# Shaping a minibinder for a YqgF/RNase H-like domain

A binder for this site on a YqgF/RNase H-like domain-containing protein from Actinomycetota faced a mixed chemical problem. Oily and aromatic side chains lay beside charged groups and exposed backbone. Covering a nonpolar surface generally favors association, but a polar group that loses its water needs a new partner in return.

The target sequence: MNILSIDYGERYLGLAVYVTKSNTKFALKIVDTKKSDLIEVLKNVVSEYSISKVAIGYPIGLNNNPTRMSGLTDEFIKNILLNKLDIDVIKVDERMTSSVVTKSNKERIDDISALEILETYLSNV

The starting design, a helical minibinder of 92 residues: DLQEKIKKLLGKEKVILEEVKETYPDPDKWQDVRYLFNFLKFQLLKNDGDLDLSDDKILEDILDRFVRVQGVTDPDDIEFFRKILERVRELQ

Folding the sequences together gives this model.
Amino acid sequence: MNILSIDYGERYLGLAVYVTKSNTKFALKIVDTKKSDLIEVLKNVVSEYSISKVAIGYPIGLNNNPTRMSGLTDEFIKNILLNKLDIDVIKVDERMTSSVVTKSNKERIDDISALEILETYLSNV
Amino acid sequence: DLQEKIKKLLGKEKVILEEVKETYPDPDKWQDVRYLFNFLKFQLLKNDGDLDLSDDKILEDILDRFVRVQGVTDPDDIEFFRKILERVRELQ
């Protein structure tokens, strides 16, 4: 019943959740895949938060051209989300998100980006 | 009621975050506190306000589940989170 949103990156993933019953959104974590087992964390999140669907940001380029990150996101969806977690996935076009996300060496905001992806998904349902 | 319990929890978050900022200059520790309080808010919502941290079994179960979803295995980090939960228990 609840929705997990993911801002996917090769090393860092931002996670947020929407709790349908209470109509609330939470930033959950920025996963650093060099420090944590990503599959194990995602399994624990899916179980703990009763996740039934994933909304994942999809980075498509100008003029609807795929990017390298589009391809990597497709591989992540296929190999991890569908294969290992067996969970429904909806792609959210990141060009439609309302924020300009700036990343710096001092502060990661991937979990804030995951919240923006979630808000975009919820606005279109 | 549930809304009052959430309001009280958010007040405790403000107090504890200020205490952590005085002790830990690392903003990652501040963000860790925010993630823990988001988890506690979720637990209140999930259990319709039934979250009794005065019970040591409940405190340890909450801690165990939180560190699993965070992917935390470092014992010093786990102890940091335990101390925060104990502090939540102490505050009125």
């Amino acid at each position: 019943m609840n929705i997990l949103s993911i801002d996917y990156g090769e090393r860092y993933l931002g996670l947020a959740v929407y709790v349908t019953k209470s109509n609330t959104k939470f930033a959950l974590k920025i996963v650093d895949t060099k420090k944590s087992d990503l599959i194990e964390v995602l399994k624990n999140v899916v179980s703990e938060y009763s996740i039934s669907k994933v909304a994942i940001g999809y980075p498509i380029g100008l003029n609807n051209n795929p990017t390298r990150m589009s391809g990597l996101t497709d591989e992540f969806i296929k190999n991890i989300l569908l294969n290992k977690l067996d969970i429904d996935v909806i792609k959210v076009d990141e060009r439609m998100t309302s924020s300009v996300v700036t990343k710096s060496n001092k502060e990661r905001i991937d979990d804030i980006s995951a919240l923006e992806i979630l808000e975009t998904y919820l606005s279109n349902v | 009621d549930l809304q009052e319990k959430i309001k009280k929890l958010l007040g405790k978050e403000k107090v504890i975050l200020e205490e952590v900022k005085e002790t830990y200059p690392d903003p990652d520790k501040w963000q860790d506190v925010r993630y823990l309080f988001n988890f506690l808010k979720f637990q209140l919502l999930k259990n319709d306000g039934d979250l009794d941290l005065s019970d040591d079994k409940i405190l340890e179960d909450i801690l165990d589940r939180f560190v699993r979803v965070q992917g935390v295995t470092d014992p010093d980090d786990i102890e940091f989170f335990r101390k925060i939960l104990e502090r939540v228990r102490e505050l009125q």

All structures and binding effects here were computed, not measured, and may be mistaken.

In the starting model, the binder's second helix lay across target strand residues, including Val19 and Phe26, and reached the target's helical Glu48 and Tyr49. Its third helix met target Leu28, Lys29, Asn44, Val45 and Glu48. A script chose the replacements, and each mutant was made from, and compared with, the best design so far. Below, residues belong to the binder unless identified as the target's.

## 1. Phe39 to Glu, Arg68 to Ala

Changing Phe39 to Glu in helix 2 and Arg68 to Ala in helix 3 was predicted to be severely damaging. Phe39 had rested against target Glu48 and Tyr49, while the backbone of Arg68 had hydrogen-bonded to target Asn44. The mutant could not be placed reliably on the target, so repulsion between the glutamates was only a plausible explanation.

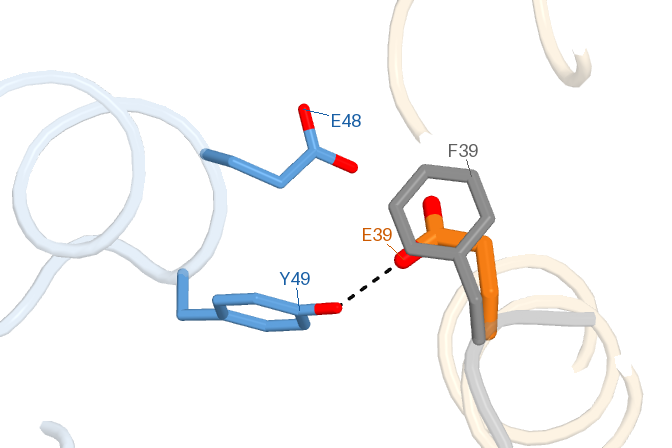
Phe39 to Glu, with the old side chain in gray, the new one in orange, and target Glu48 and Tyr49 in blue. Only one of the repeated predictions is pictured each time, with dashes for its possible hydrogen bonds; the text goes by what most predictions agree on, which may be fewer bonds.

## 2. Phe42 to Met, Leu45 to Glu

Two helix 2 replacements, Phe42 to Met and Leu45 to Glu, were predicted to be very damaging. Methionine still touched target Val19 and Tyr49 but no longer target Phe26. Glutamate traded leucine's packing against target Ser22, Thr24 and Phe26 for a hydrogen bond to that serine. Uncovering the target's aromatic ring probably cost more than the polar contact returned.

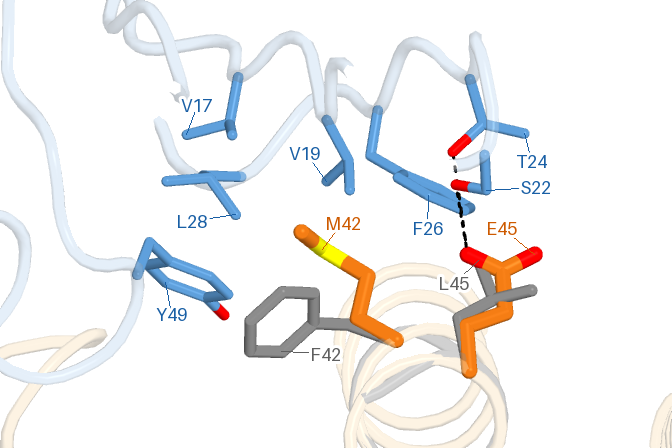
Phe42 to Met and Leu45 to Glu near target Val19, Ser22, Phe26 and Tyr49.

## 3. Phe39 to Met, Arg65 to Lys

Phe39 to Met, with Arg65 to Lys in helix 3, was predicted to be damaging. Methionine retained contact with target Tyr49 alone. Target Glu48 lost its salt bridges to positions 46 and 65 and its hydrogen bond to Gln43, and a new bridge from Arg68 apparently did not compensate. Even chemically conservative replacements can unsettle a polar network.

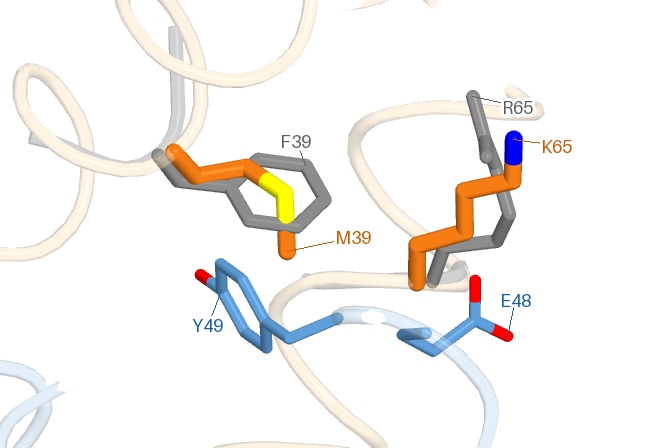
Phe39 to Met and Arg65 to Lys beside target Glu48 and Tyr49.

## 4. Phe42 to Leu, Arg68 to Gln

The mutant carrying Phe42 to Leu and Arg68 to Gln was predicted to be badly damaged. Leucine still met target Phe26 and Tyr49 but shifted from target Val19 to Val17, and Gln68 kept the backbone bond to target Asn44. These modest changes did not explain so large a loss, though leucine may have filled the space less well than a ring.

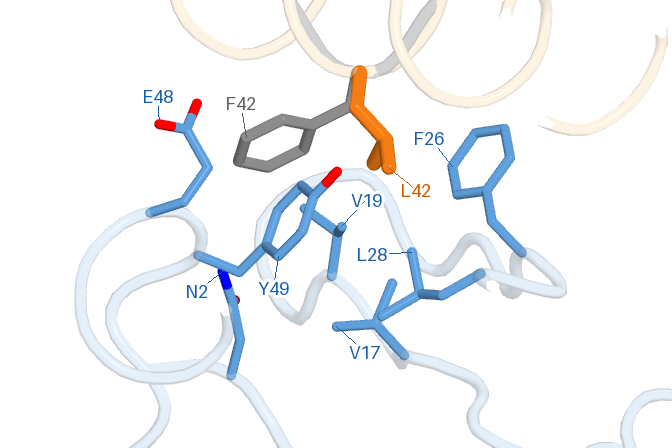
Phe42 to Leu among target Val17, Val19, Phe26 and Tyr49.

## 5. Lys46 to Arg, Gln70 to Ser

Together, Lys46 to Arg in helix 2 and Gln70 to Ser in helix 3 were predicted to be tolerated, with essentially no change. Arginine preserved the salt bridge to target Glu48 and added a hydrogen bond to its backbone. Serine held on to target Lys29 but lost glutamine's bond to the backbone of target Leu28. Gain and loss may have cancelled, and neither replacement was kept.

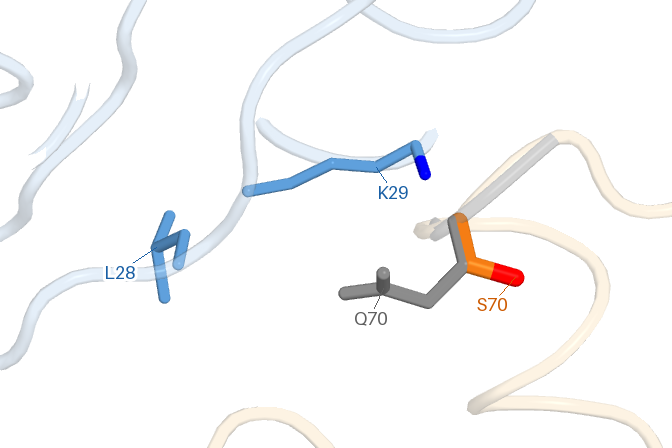
Gln70 to Ser next to target Leu28 and Lys29.

## 6. Tyr35 to Val, Leu45 to Phe

In helix 2, Tyr35 to Val plus Leu45 to Phe was predicted to be highly damaging. Tyrosine had lain against target Leu28, Lys29 and Asp111, hydrogen-bonding to the aspartate, whereas valine only grazed the leucine. Phe45 and Lys41 were both out of contact with target Phe26. Valine seemed too short for its site, although either replacement could have contributed.

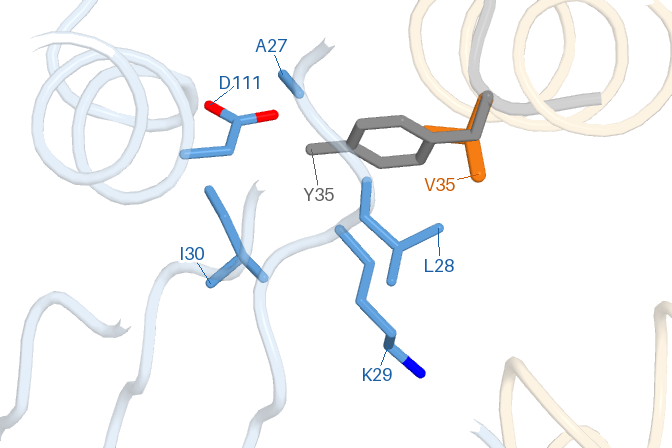
Tyr35 to Val facing target Leu28, Lys29 and Asp111.

## 7. Asn38 to Arg, Lys46 to Leu

Combining Asn38 to Arg and Lys46 to Leu in helix 2 was predicted to be strongly damaging. Asparagine had hydrogen-bonded to the backbone of target Ala27. Arginine instead reached target Leu28 and formed a salt bridge with target Asp111, while Tyr35 lost its contacts with both. Leu46 gave up the bridge to target Glu48. Arginine's new contacts appeared to come at a neighbor's expense.

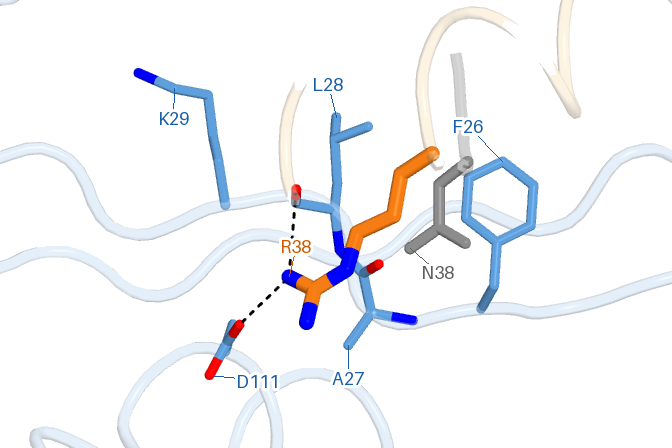
Asn38 to Arg with target Phe26, Ala27, Leu28 and Asp111.

## 8. Leu45 to Phe, Arg65 to Gln

Leu45 to Phe, now alongside Arg65 to Gln, was predicted to be very damaging. Phenylalanine touched the same target residues as leucine. Glutamine stayed against target Glu48 but, being neutral, could not form arginine's salt bridge. That loss or a poorly fitting ring may have outweighed a new bridge between Asp48 and target Lys21.

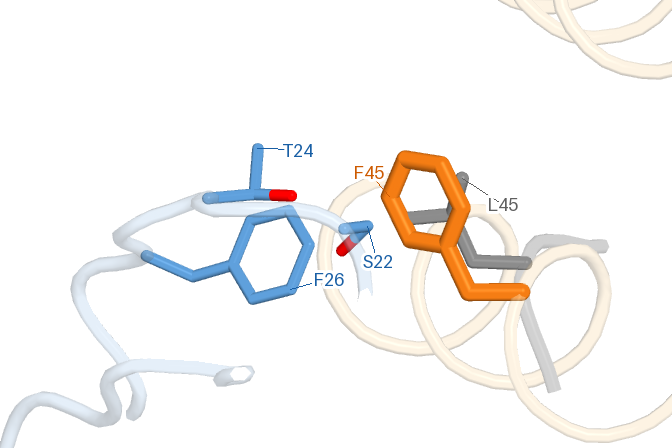
Leu45 to Phe against target Ser22, Thr24 and Phe26.

## 9. Phe42 to Leu, Leu45 to Phe

The reciprocal replacements Phe42 to Leu and Leu45 to Phe were predicted to be severely damaging. Leu42 again exchanged target Val19 for target Val17, while position 45 kept its partners. The contacts offered little explanation, but with overall composition unchanged, the result suggested that shape mattered as well as oiliness.

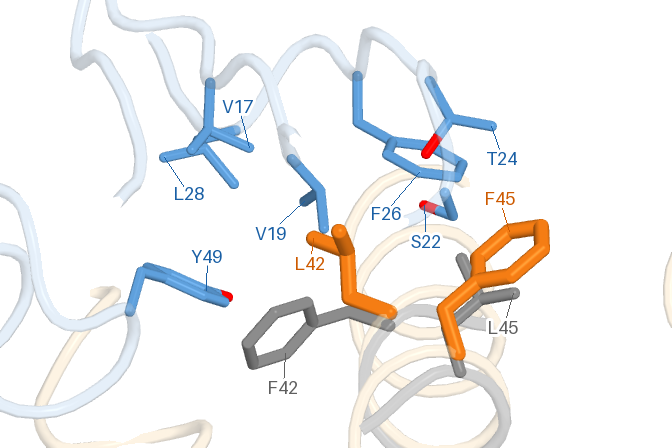
Phe42 to Leu and Leu45 to Phe amid target Val17, Val19, Phe26 and Tyr49.

## 10. Lys41 to Ser, Thr73 to Ser

Changing Lys41 to Ser in helix 2 and Thr73 to Ser in a loop was predicted to be advantageous. Ser41 touched target Phe26, as lysine had, and position 73 had no lasting contact before or after, leaving the gain unexplained. One possibility was that a short, neutral side chain sat more easily beside the ring. Both replacements were carried forward.

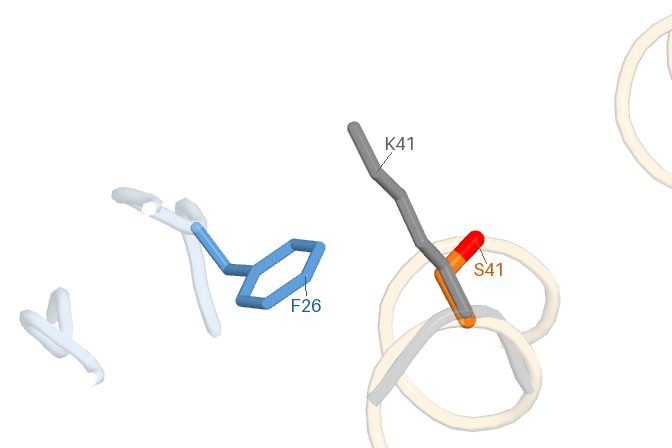
Lys41 to Ser beside target Phe26.

## 11. Phe42 to Ser, Leu45 to Trp

On this new background, Phe42 to Ser with Leu45 to Trp was predicted to be highly damaging. Serine touched target Phe26 but abandoned phenylalanine's partners, target Val19 and Tyr49. Tryptophan met target Ser22 and Thr24, while both it and Ser41 were off target Phe26. Extra bulk at one position apparently could not replace bulk removed a helical turn away.

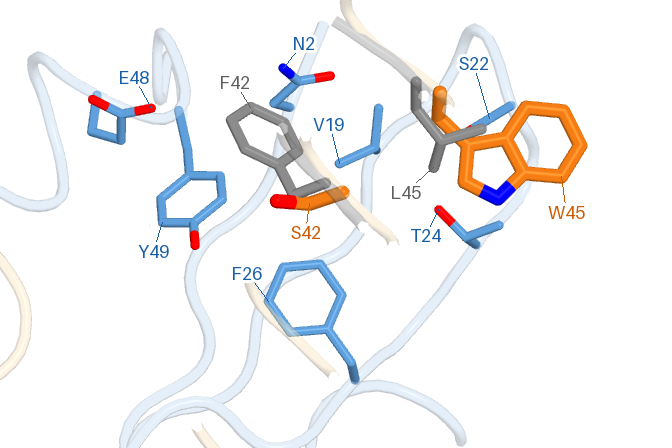
Phe42 to Ser and Leu45 to Trp near target Val19, Ser22, Thr24, Phe26 and Tyr49.

## 12. Leu45 to Gly, Arg65 to Tyr

The pairing of Leu45 to Gly and Arg65 to Tyr was predicted to be severely damaging. No dependable bound arrangement emerged. Glycine removed the side chain that had covered target Ser22 and Phe26, and tyrosine removed a charge that had complemented target Glu48. Glycine's flexibility may also have weakened the helix.

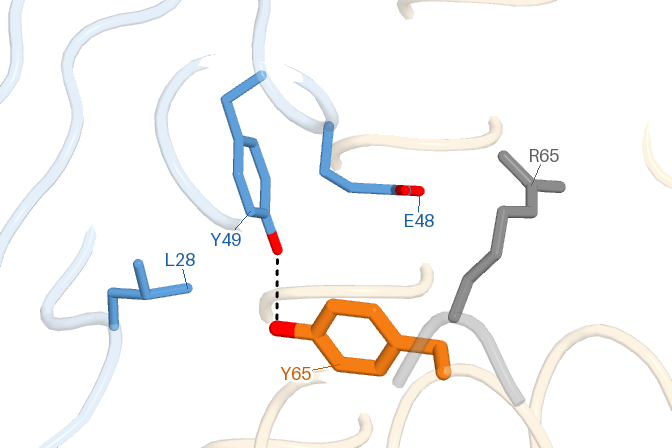
Arg65 to Tyr with target Leu28, Glu48 and Tyr49.

## 13. Asn38 to Phe, Arg68 to Tyr

Two aromatic replacements, Asn38 to Phe and Arg68 to Tyr, were predicted to be very damaging. The model of this complex was also too uncertain to interpret. Phenylalanine could not reproduce asparagine's side-chain hydrogen bond to the backbone of target Ala27, a bond also missing with Arg38, hinting that this position preferred a compact polar group.

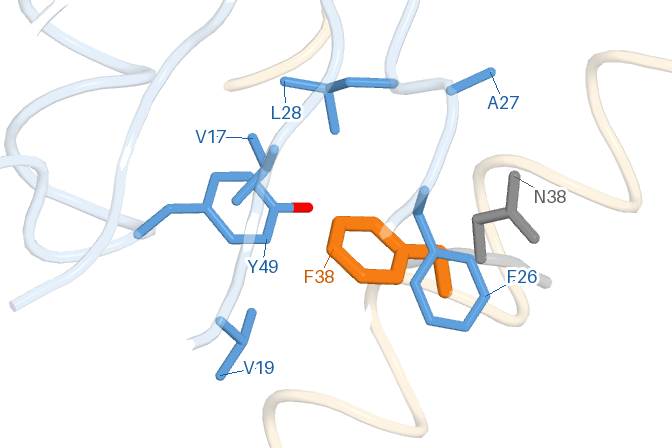
Asn38 to Phe near target Phe26, Ala27 and Leu28.

## 14. Phe39 to Tyr, Arg68 to Tyr

Introducing Phe39 to Tyr together with Arg68 to Tyr was predicted to be strongly damaging. Tyr39 kept the ring's packing and gained a hydrogen bond to target Glu48, but Lys46 lost its bridge to that residue. Backbone bonds from position 68 to target Asn44 and from Gly71 to target Ser36 also disappeared. The added hydroxyl may have disturbed the network, or Tyr68 may have shifted helix 3.

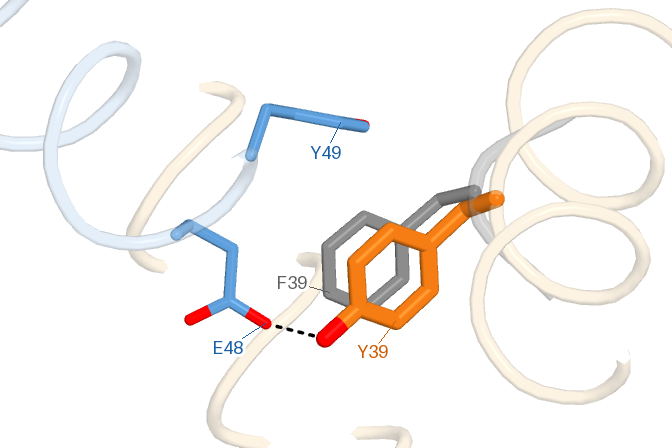
Phe39 to Tyr against target Glu48 and Tyr49.

## 15. Gln43 to Glu, Lys46 to Ala

Gln43 to Glu and Lys46 to Ala, both in helix 2, were predicted to be highly damaging. The original residues had offered target Glu48 a hydrogen bond and a salt bridge. Now Glu43 put a negative charge beside it, and alanine made no stable contact. Repulsion combined with lost attraction was the likely cause.

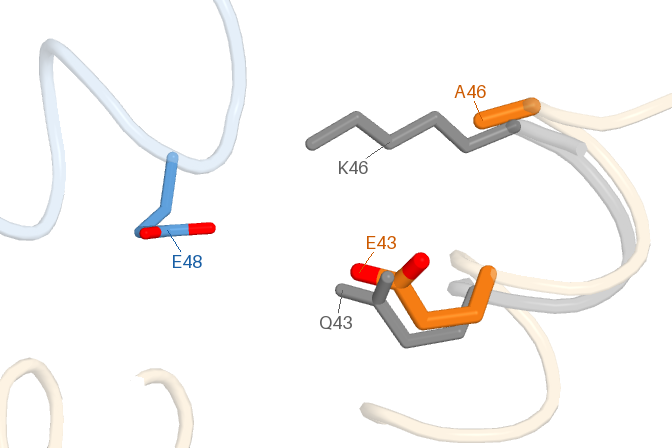
Gln43 to Glu and Lys46 to Ala around target Glu48.

## 16. Leu45 to Glu, Arg65 to Tyr

When Leu45 to Glu joined Arg65 to Tyr, the effect was predicted to be very damaging. Glu45 again hydrogen-bonded to target Ser22, and positions 41 and 45 both left target Phe26. Tyrosine touched target Glu48 without the former salt bridge. The mutant probably suffered in both nonpolar coverage and charge pairing.

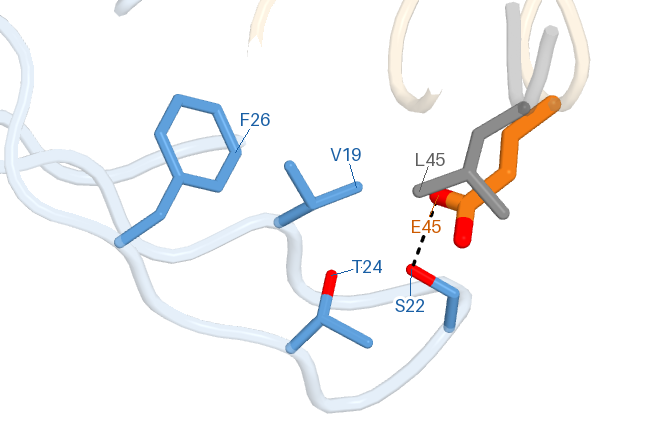
Leu45 to Glu near target Val19, Ser22, Thr24 and Phe26.

## 17. Gln31 to Arg, Leu45 to Ile

The helix 2 replacements Gln31 to Arg and Leu45 to Ile were predicted to be advantageous. Glutamine had only brushed target Asp111, whereas arginine lay against target Ile30 and hydrogen-bonded to the backbone of target Arg108. Isoleucine preserved the packing against target Ser22 and Phe26, and its backbone bonded to target Lys21, which also gained a salt bridge from Asp48.

The pair seemed to extend the interface at both ends while sparing its center, though their separate contributions were unknown. Both became part of the best design so far.

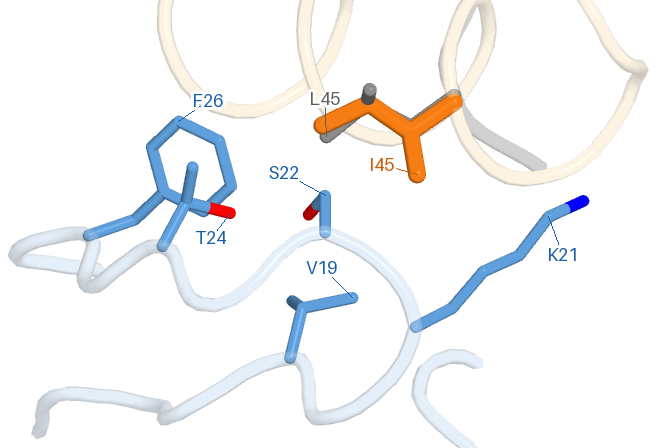
Leu45 to Ile beside target Lys21, Ser22 and Phe26.

## 18. Asp1 to Ser, Phe39 to His

Asp1 to Ser at the binder's terminus, combined with Phe39 to His, was predicted to be damaging. Position 1 had no persistent target contact in either form. Histidine stayed against target Glu48 but replaced packing against target Tyr49 with a hydrogen bond, and Gly71 lost its bond to target Ser36. A smaller, more polar ring seemed less suitable here.

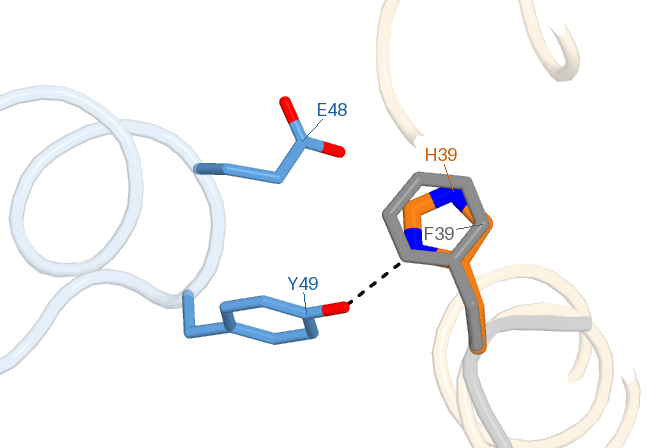
Phe39 to His beside target Glu48 and Tyr49.

## 19. Ile6 to Leu, Phe39 to His

With Ile6 to Leu in helix 1 as its partner, Phe39 to His was again predicted to be damaging. Neither residue at position 6 engaged the target steadily. Histidine made the same trade as before, while Arg31 and Gly71 lost their hydrogen bonds and Lys46 its salt bridge. Similar outcomes with different partners outside the interface pointed to histidine as the likely cause.

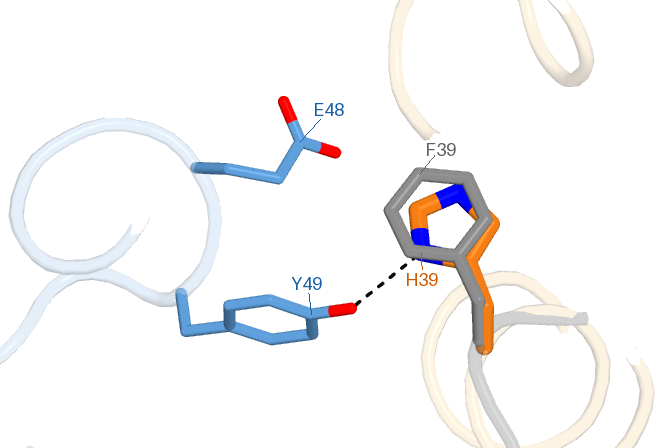
Phe39 to His with target Glu48 and Tyr49.

## The resulting design

The best design overall was mutant 17, which carried Gln31 to Arg, Lys41 to Ser, Leu45 to Ile and Thr73 to Ser. It was predicted to bind better than the start, with a confidently modelled interface.

Its sequence: DLQEKIKKLLGKEKVILEEVKETYPDPDKWRDVRYLFNFLSFQLIKNDGDLDLSDDKILEDILDRFVRVQGVSDPDDIEFFRKILERVRELQ

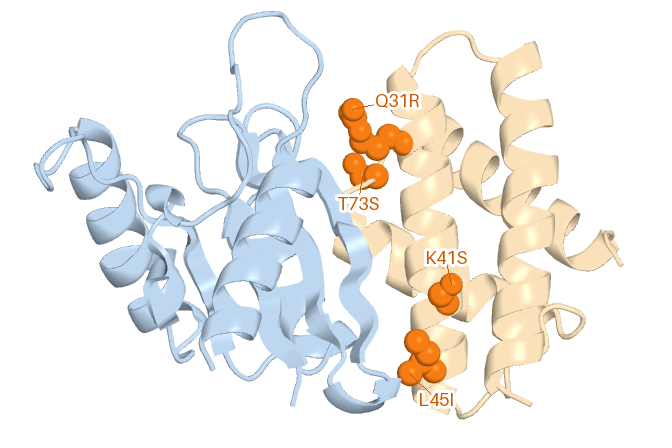
The whole final complex, with the target in pale blue, the binder in pale orange, and side chains that differ from the start as orange spheres.

## What this target wants from a binder

The predictions favored a closely fitted nonpolar center on helix 2: phenylalanines at 39 and 42 against target Tyr49, the latter also meeting target Val19, and isoleucine or leucine at 45 over target Phe26. Beside it, they favored polar partners for target Glu48, with neutral Gln43, lysine or arginine at 46, and arginine at 65. Along the target's strand, they preferred the reach of Tyr35 and the compact amide of Asn38.

Predicted gains came with a small serine at 41 and a long arginine at 31, although replacements always came in pairs, so these preferences remained inferences. The predictions argued against shrinking the central rings or making them more polar, placing an aromatic, acidic or glycine residue at 45, and removing positive charge or adding negative charge near target Glu48. They also gave no reward for a new hydrogen bond or salt bridge that came at the cost of established contacts.